# Fitting a helical minibinder to a putative nuclease

This site on a putative nuclease presents aromatic rings and aliphatic side chains among polar groups and exposed backbone. A binder has to cover the greasy parts while giving any polar atoms it buries a partner to replace water. The design here is a 66-residue minibinder that approaches with its first two helices. All structures and outcomes are computed, and none has been tested by experiment.

Target sequence: MATTPEGRVKNRLKAMLKKLNVWYYMPQAGPFGRAGIPDLILIVEGRFVGVECKADRRKKPTPLQVTAMQQIEDAGGKCFVVCDYDTQDELERWITDASDTEGSRFST

Starting binder: QETAIEIVLKITEAFRKSLGGKKPTKEQKKQMRAFLKIFDRAAAAGDDEESAAVRKLLKKLAKLFD

A model of the two together, with the target as the first chain:
């Protein structure tokens, strides 16, 4: 199966999350495929994280995706757009920092 | 392929598991309700029986995190 540029971003991100033993879920497109639901949903130390994957920095989230990410952040969650190694590293650092704070304080 | 109901239930279960048997905090409940609202907006765009069933499930789940 040929892998698209966005698919490569997703695959690399999944490998990083598995290495860190982070629970993630990728909702499959169905009747709700254009609802703005993030590509990945993580739960990190009891906090919801939405991650949108794009093929490169020129690709922007759709208005529905922006709305969903804003709702998550307004409620105290966190959102990222991952399109390259730098943006993935930013997410990785955030996860590592959240997990290292007293190790168990965010595991509720 | 997963149904919308299966997706919602998987995320809800992962959230419950992440609590480690503790009651959710006010902030955690707020986050879960925000997530349920995103799915409800998606289901509201549909006019079929599956969409109506998803909205009923989301209403029940929202009460658990009220």
């Amino acid at each position: 199966m040929a892998t698209t540029p966005e698919g490569r971003v997703k695959n690399r991100l999944k490998a990083m999350l598995k290495k860190l033993n982070v629970w993630y879920y990728m909702p499959q497109a169905g009747p709700f495929g254009r609802a703005g639901i993030p590509d990945l949903i993580l739960i990190v130390e009891g906090r919801f994280v939405g991650v949108e994957c794009k093929a490169d920095r020129r690709k922007k989230p759709t208005p529905l995706q922006v709305t969903a990410m804003q709702q998550i952040e307004d409620a105290g969650g966190k959102c990222f757009v991952v399109c390259d190694y730098d943006t993935q590293d930013e997410l990785e650092r955030w996860i590592t920092d959240a997990s290292d704070t007293e190790g168990s304080r965010f595991s509720t | 392929q997963e149904t919308a109901i299966e997706i919602v239930l998987k995320i809800t279960e992962a959230f419950r598991k992440s609590l480690g048997g503790k009651k959710p905090t006010k902030e955690q409940k707020k986050q879960m309700r925000a997530f349920l609202k995103i799915f409800d907006r998606a289901a509201a765009a549909g006019d079929d029986e599956e969409s109506a069933a998803v909205r009923k499930l989301l209403k029940k789940l929202a009460k658990l995190f009220d």

Mutations are always in the binder, and each mutant is compared with the running best.

## K30Q

K30Q leaves predicted affinity about the same. In helix 2, the lysine hydrogen-bonds to the backbone of target D74 and lies against target A75, whereas glutamine only grazes A75. That bond seems dispensable, though a new one from binder S18 to the target backbone may compensate. The starting design stays.

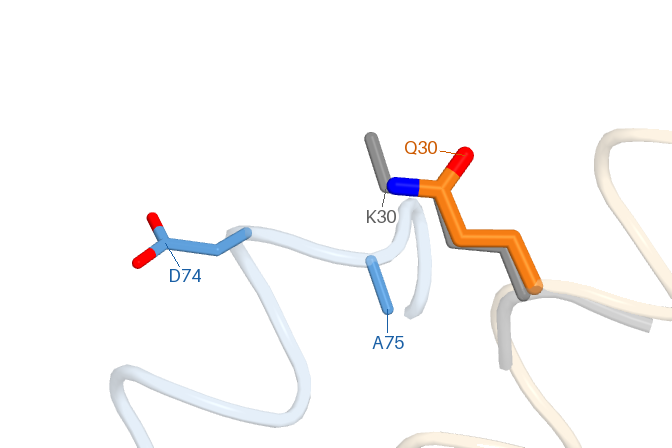
K30Q beside target D74 and A75, with the old side chain gray, the new one orange and target residues blue. These views use one predicted model apiece and draw its polar contacts as dashes; the text goes by what most predictions agree on, which may be fewer bonds.

## G46L

Predicted affinity is higher with G46L. The binder's loop glycine has no steady contact, but leucine reaches target P31 and F32, and binder A42 gains contact with target I37. Covering these nonpolar rings plausibly explains the gain. This mutant becomes the running best.

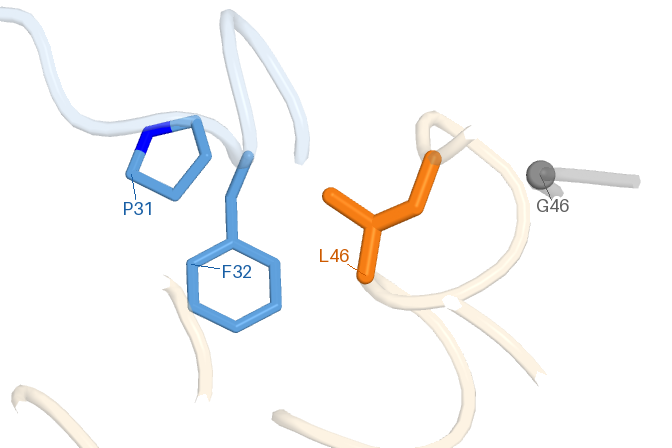
G46L with target P31 and F32.

## I7W

I7W is expected to hurt badly and is dropped. The helix 1 isoleucine touches target Y25, P27, P31 and F32. Tryptophan adds a hydrogen bond to Y25 and reaches target I41, but loses P31, while binder A42 leaves target I37. The bulky indole may disturb how the helices sit.

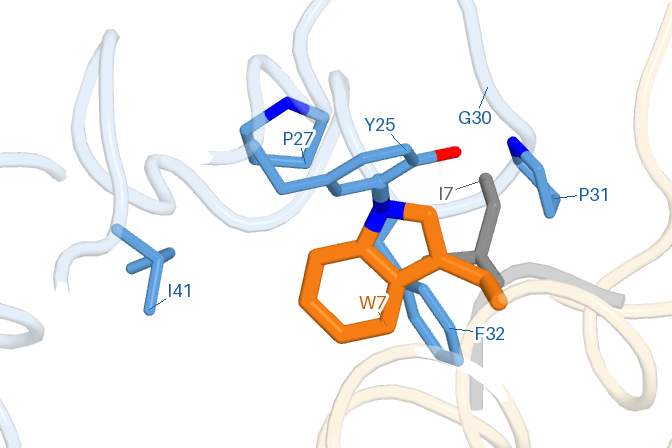
I7W among target Y25, P27, P31, F32 and I41.

## E2W

With E2W, predicted affinity is lower. The glutamate, near the binder's N-terminus, rests against target Y25 and hydrogen-bonds to it; tryptophan merely brushes target P31. Binder K10 and I11 also lose Y25, suggesting a looser hold on that ring. E2 is retained.

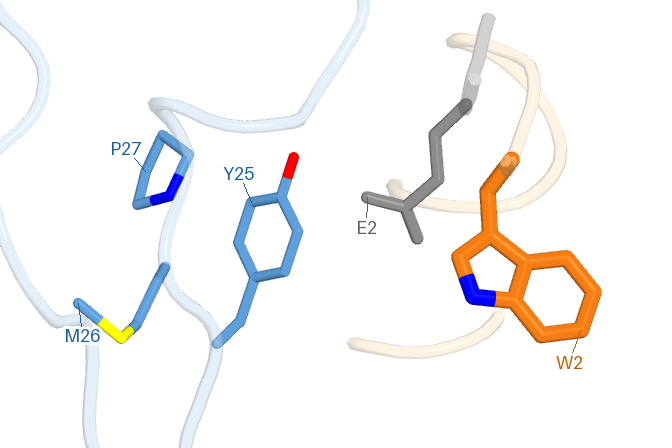
E2W near target Y25, M26 and P27.

## K37R

K37R makes no real difference to predicted affinity and is not kept. Both side chains extend from helix 2 and only skim target Q71, so the swap preserves the charge at a position with little interface role.

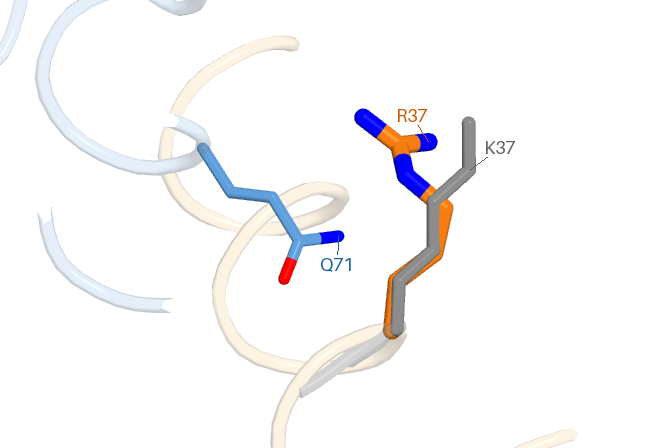
K37R beside target Q71.

## K37P

Predicted affinity is lower for K37P, so lysine stays. Proline has the same marginal contact with target Q71, and the contacts do not explain the loss. Proline lacks the amide hydrogen that a helix needs, so it may distort helix 2.

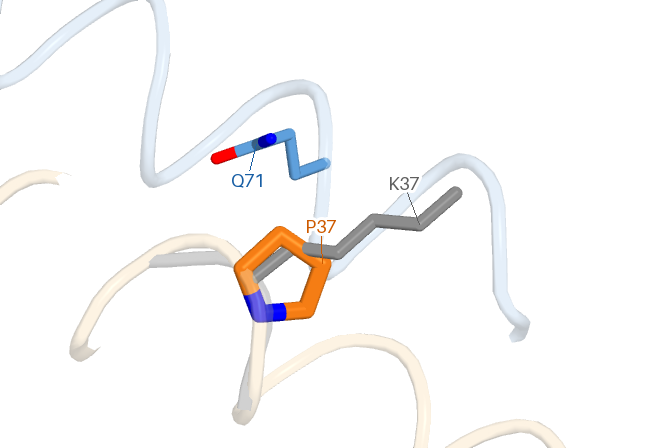
K37P beside target Q71.

## Q31M

Q31M is expected to hurt. The helix 2 glutamine lies against target R47, A75, G76 and G77 and hydrogen-bonds to the backbone of target F48. Methionine touches R47, F48 and F106 of the target but gives up that bond and the A75 to G77 stretch. An amide appears to suit this exposed backbone better, and Q31 remains.

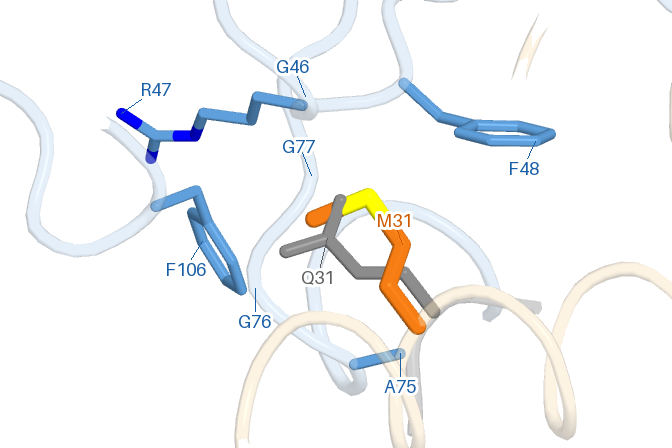
Q31M with target R47, F48, A75, G76, G77 and F106.

## E2D + Q31T + K37L

Together, E2D + Q31T + K37L give lower predicted affinity and are discarded. Aspartate preserves the hydrogen bond to target Y25, and leucine makes no steady contact. The shorter threonine touches target F48 but bonds to the backbone of target A75 instead, losing R47, G76 and G77. Position 31 is a reasonable suspect, though this mutant cannot isolate it.

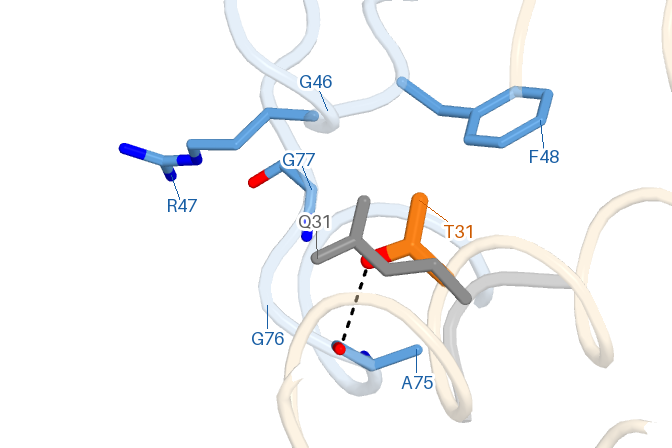
Q31T with target R47, F48, A75, G76 and G77.

## I38G

Predicted affinity is lower with I38G, which is set aside. Isoleucine on helix 2 fits against target A68, Q71 and I72, while glycine holds no steady contact. Binder E2, K10 and I11 also lose target Y25. Both the missing nonpolar bulk and glycine's poor helix propensity could contribute.

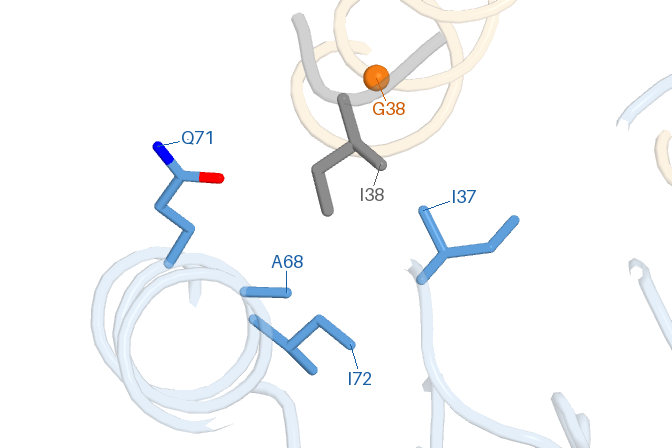
I38G facing target A68, Q71 and I72.

## F15A

F15A is expected to hurt, and the phenylalanine stays. Alanine on helix 1 still touches target F48, but a methyl group covers much less than a ring, and binder I11 loses F48. The position probably needs a larger side chain.

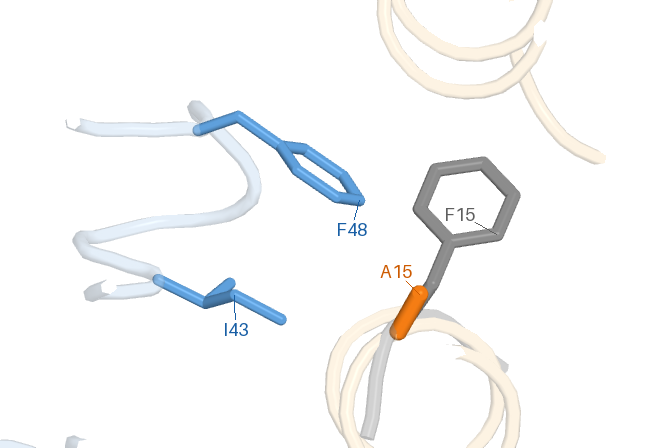
F15A near target I43 and F48.

## F35M

For F35M, predicted affinity is higher, making it the running best. Both residues reach from helix 2 to target I41, F48 and I72, and binder I11 actually loses I41, so the contacts offer no clear explanation. Flexible methionine may fit this hydrophobic patch more comfortably than a rigid ring.

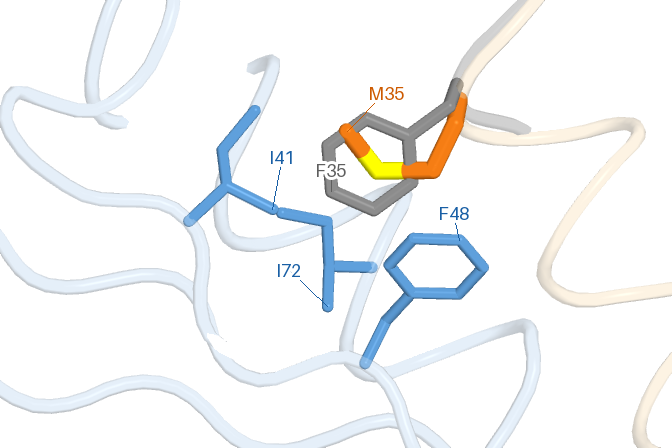
F35M against target I41, F48 and I72.

## I7T

Predicted affinity is essentially unchanged by I7T, which is not adopted. Threonine keeps target Y25 and F32, loses P31 and adds a hydrogen bond to Y25. Tryptophan makes a similar trade, so its penalty more likely comes from size than from losing P31.

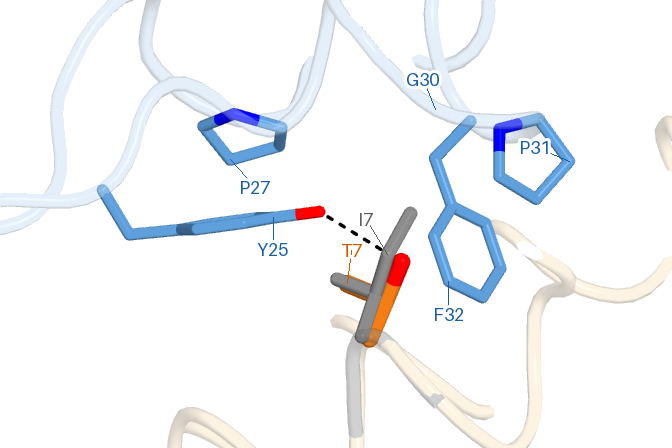
I7T near target Y25, P31 and F32.

## L46F

L46F is expected to hurt severely, so leucine is kept. Phenylalanine still touches target P31 but exchanges F32 for R34. Along helix 2, binder K30, M35 and I38 lose target D74, I41 and A68, respectively. The ring seems unable to sit where leucine does and may shift the binder.

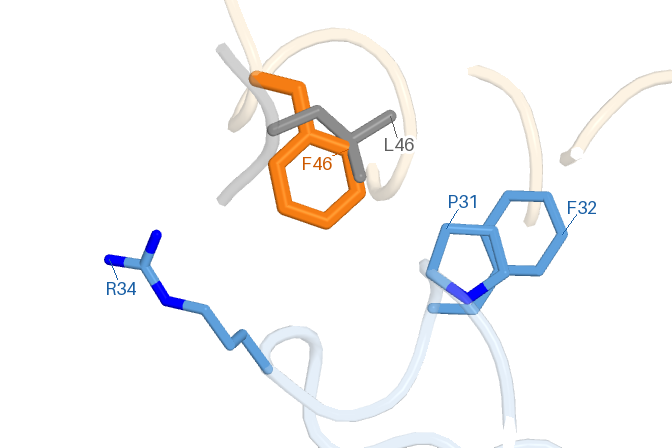
L46F with target P31, F32 and R34.

## I38S

Predicted affinity is much lower with I38S, and it is dropped. Isoleucine here touches target I37, A68, Q71 and I72; serine offers only a hydrogen bond to Q71. Binder K30 and Q31 lose their bonds to the backbone of target D74 and G76. As with glycine, a small residue apparently cannot replace the nonpolar packing.

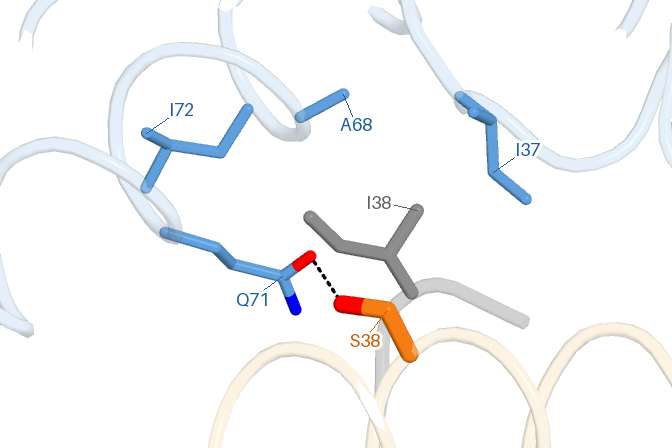
I38S facing target I37, A68, Q71 and I72.

## Q31W + I38S + L46D

The combination Q31W + I38S + L46D has far lower predicted affinity and is not carried forward. The model cannot place the binder reliably, so the new contacts are unknown. Gone are the glutamine that bonds to target backbone, the isoleucine against target I72 and the leucine over target P31 and F32. I38S is very costly alone, and the other mutations' shares cannot be separated.

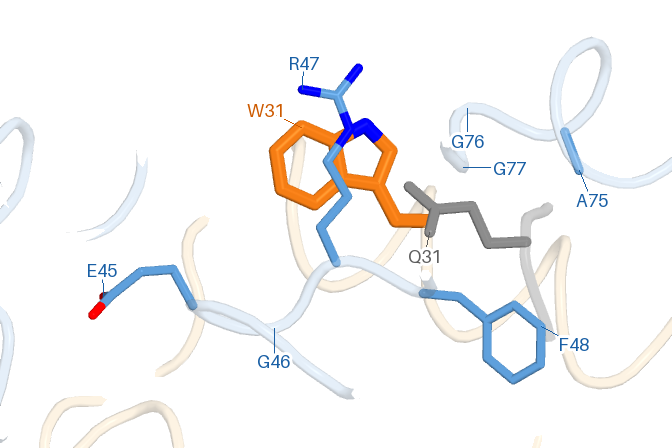
Q31W with target R47, F48, A75, G76 and G77.

## A14N + F15Y + A62E

A14N + F15Y + A62E is expected to help and becomes the running best. On helix 1, asparagine keeps alanine's contact with target W23 and adds a hydrogen bond to it. Tyrosine keeps target F48, extends to I43 and bonds to the backbone of target G46. Binder Q31 also gains a bond to that glycine while losing the one to target G76. Position 62, on helix 3, has no steady contact before or after. The new hydrogen bonds are a plausible cause, but no single mutation can be credited.

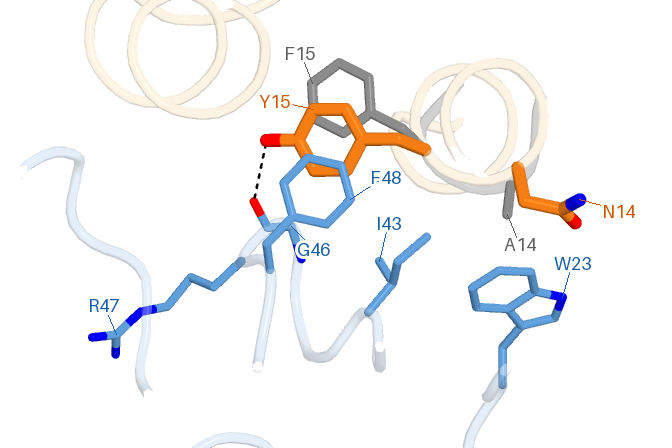
A14N and F15Y with target W23, I43, G46 and F48.

## What the target asks of a binder

The best design overall carries A14N + F15Y + F35M + G46L + A62E. Its predicted affinity is far higher than at the start, and its interface is modelled with confidence.

Final binder: QETAIEIVLKITENYRKSLGGKKPTKEQKKQMRAMLKIFDRAAAALDDEESAAVRKLLKKLEKLFD

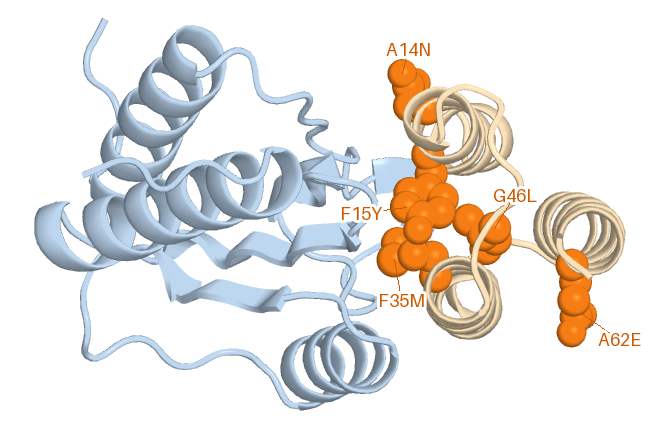
The final complex, with the target pale blue, the binder pale orange and side chains that differ from the start as orange spheres.

The predictions favor nonpolar side chains of moderate size on the target's greasy patches: leucine at binder position 46 over target P31 and F32, methionine at 35 against target F48 and I72, and isoleucine at 38 against target A68, Q71 and I72. Position 7 accepts a compact isoleucine or threonine, and position 15 prefers a ring to alanine.

Around these, they favor polar groups that reach a partner: binder E2 to target Y25, and binder Q31 to the backbone at target F48. Binder N14 and Y15 fit this pattern, though they are supported only together with E62. Positions 30 and 37 tolerate the conservative swaps tried.

The predictions argue against tryptophan at 2 or 7, phenylalanine at 46, methionine at 31, proline at 37, and glycine or serine at 38. An added hydrogen bond does not appear to make up for a side chain that fits poorly.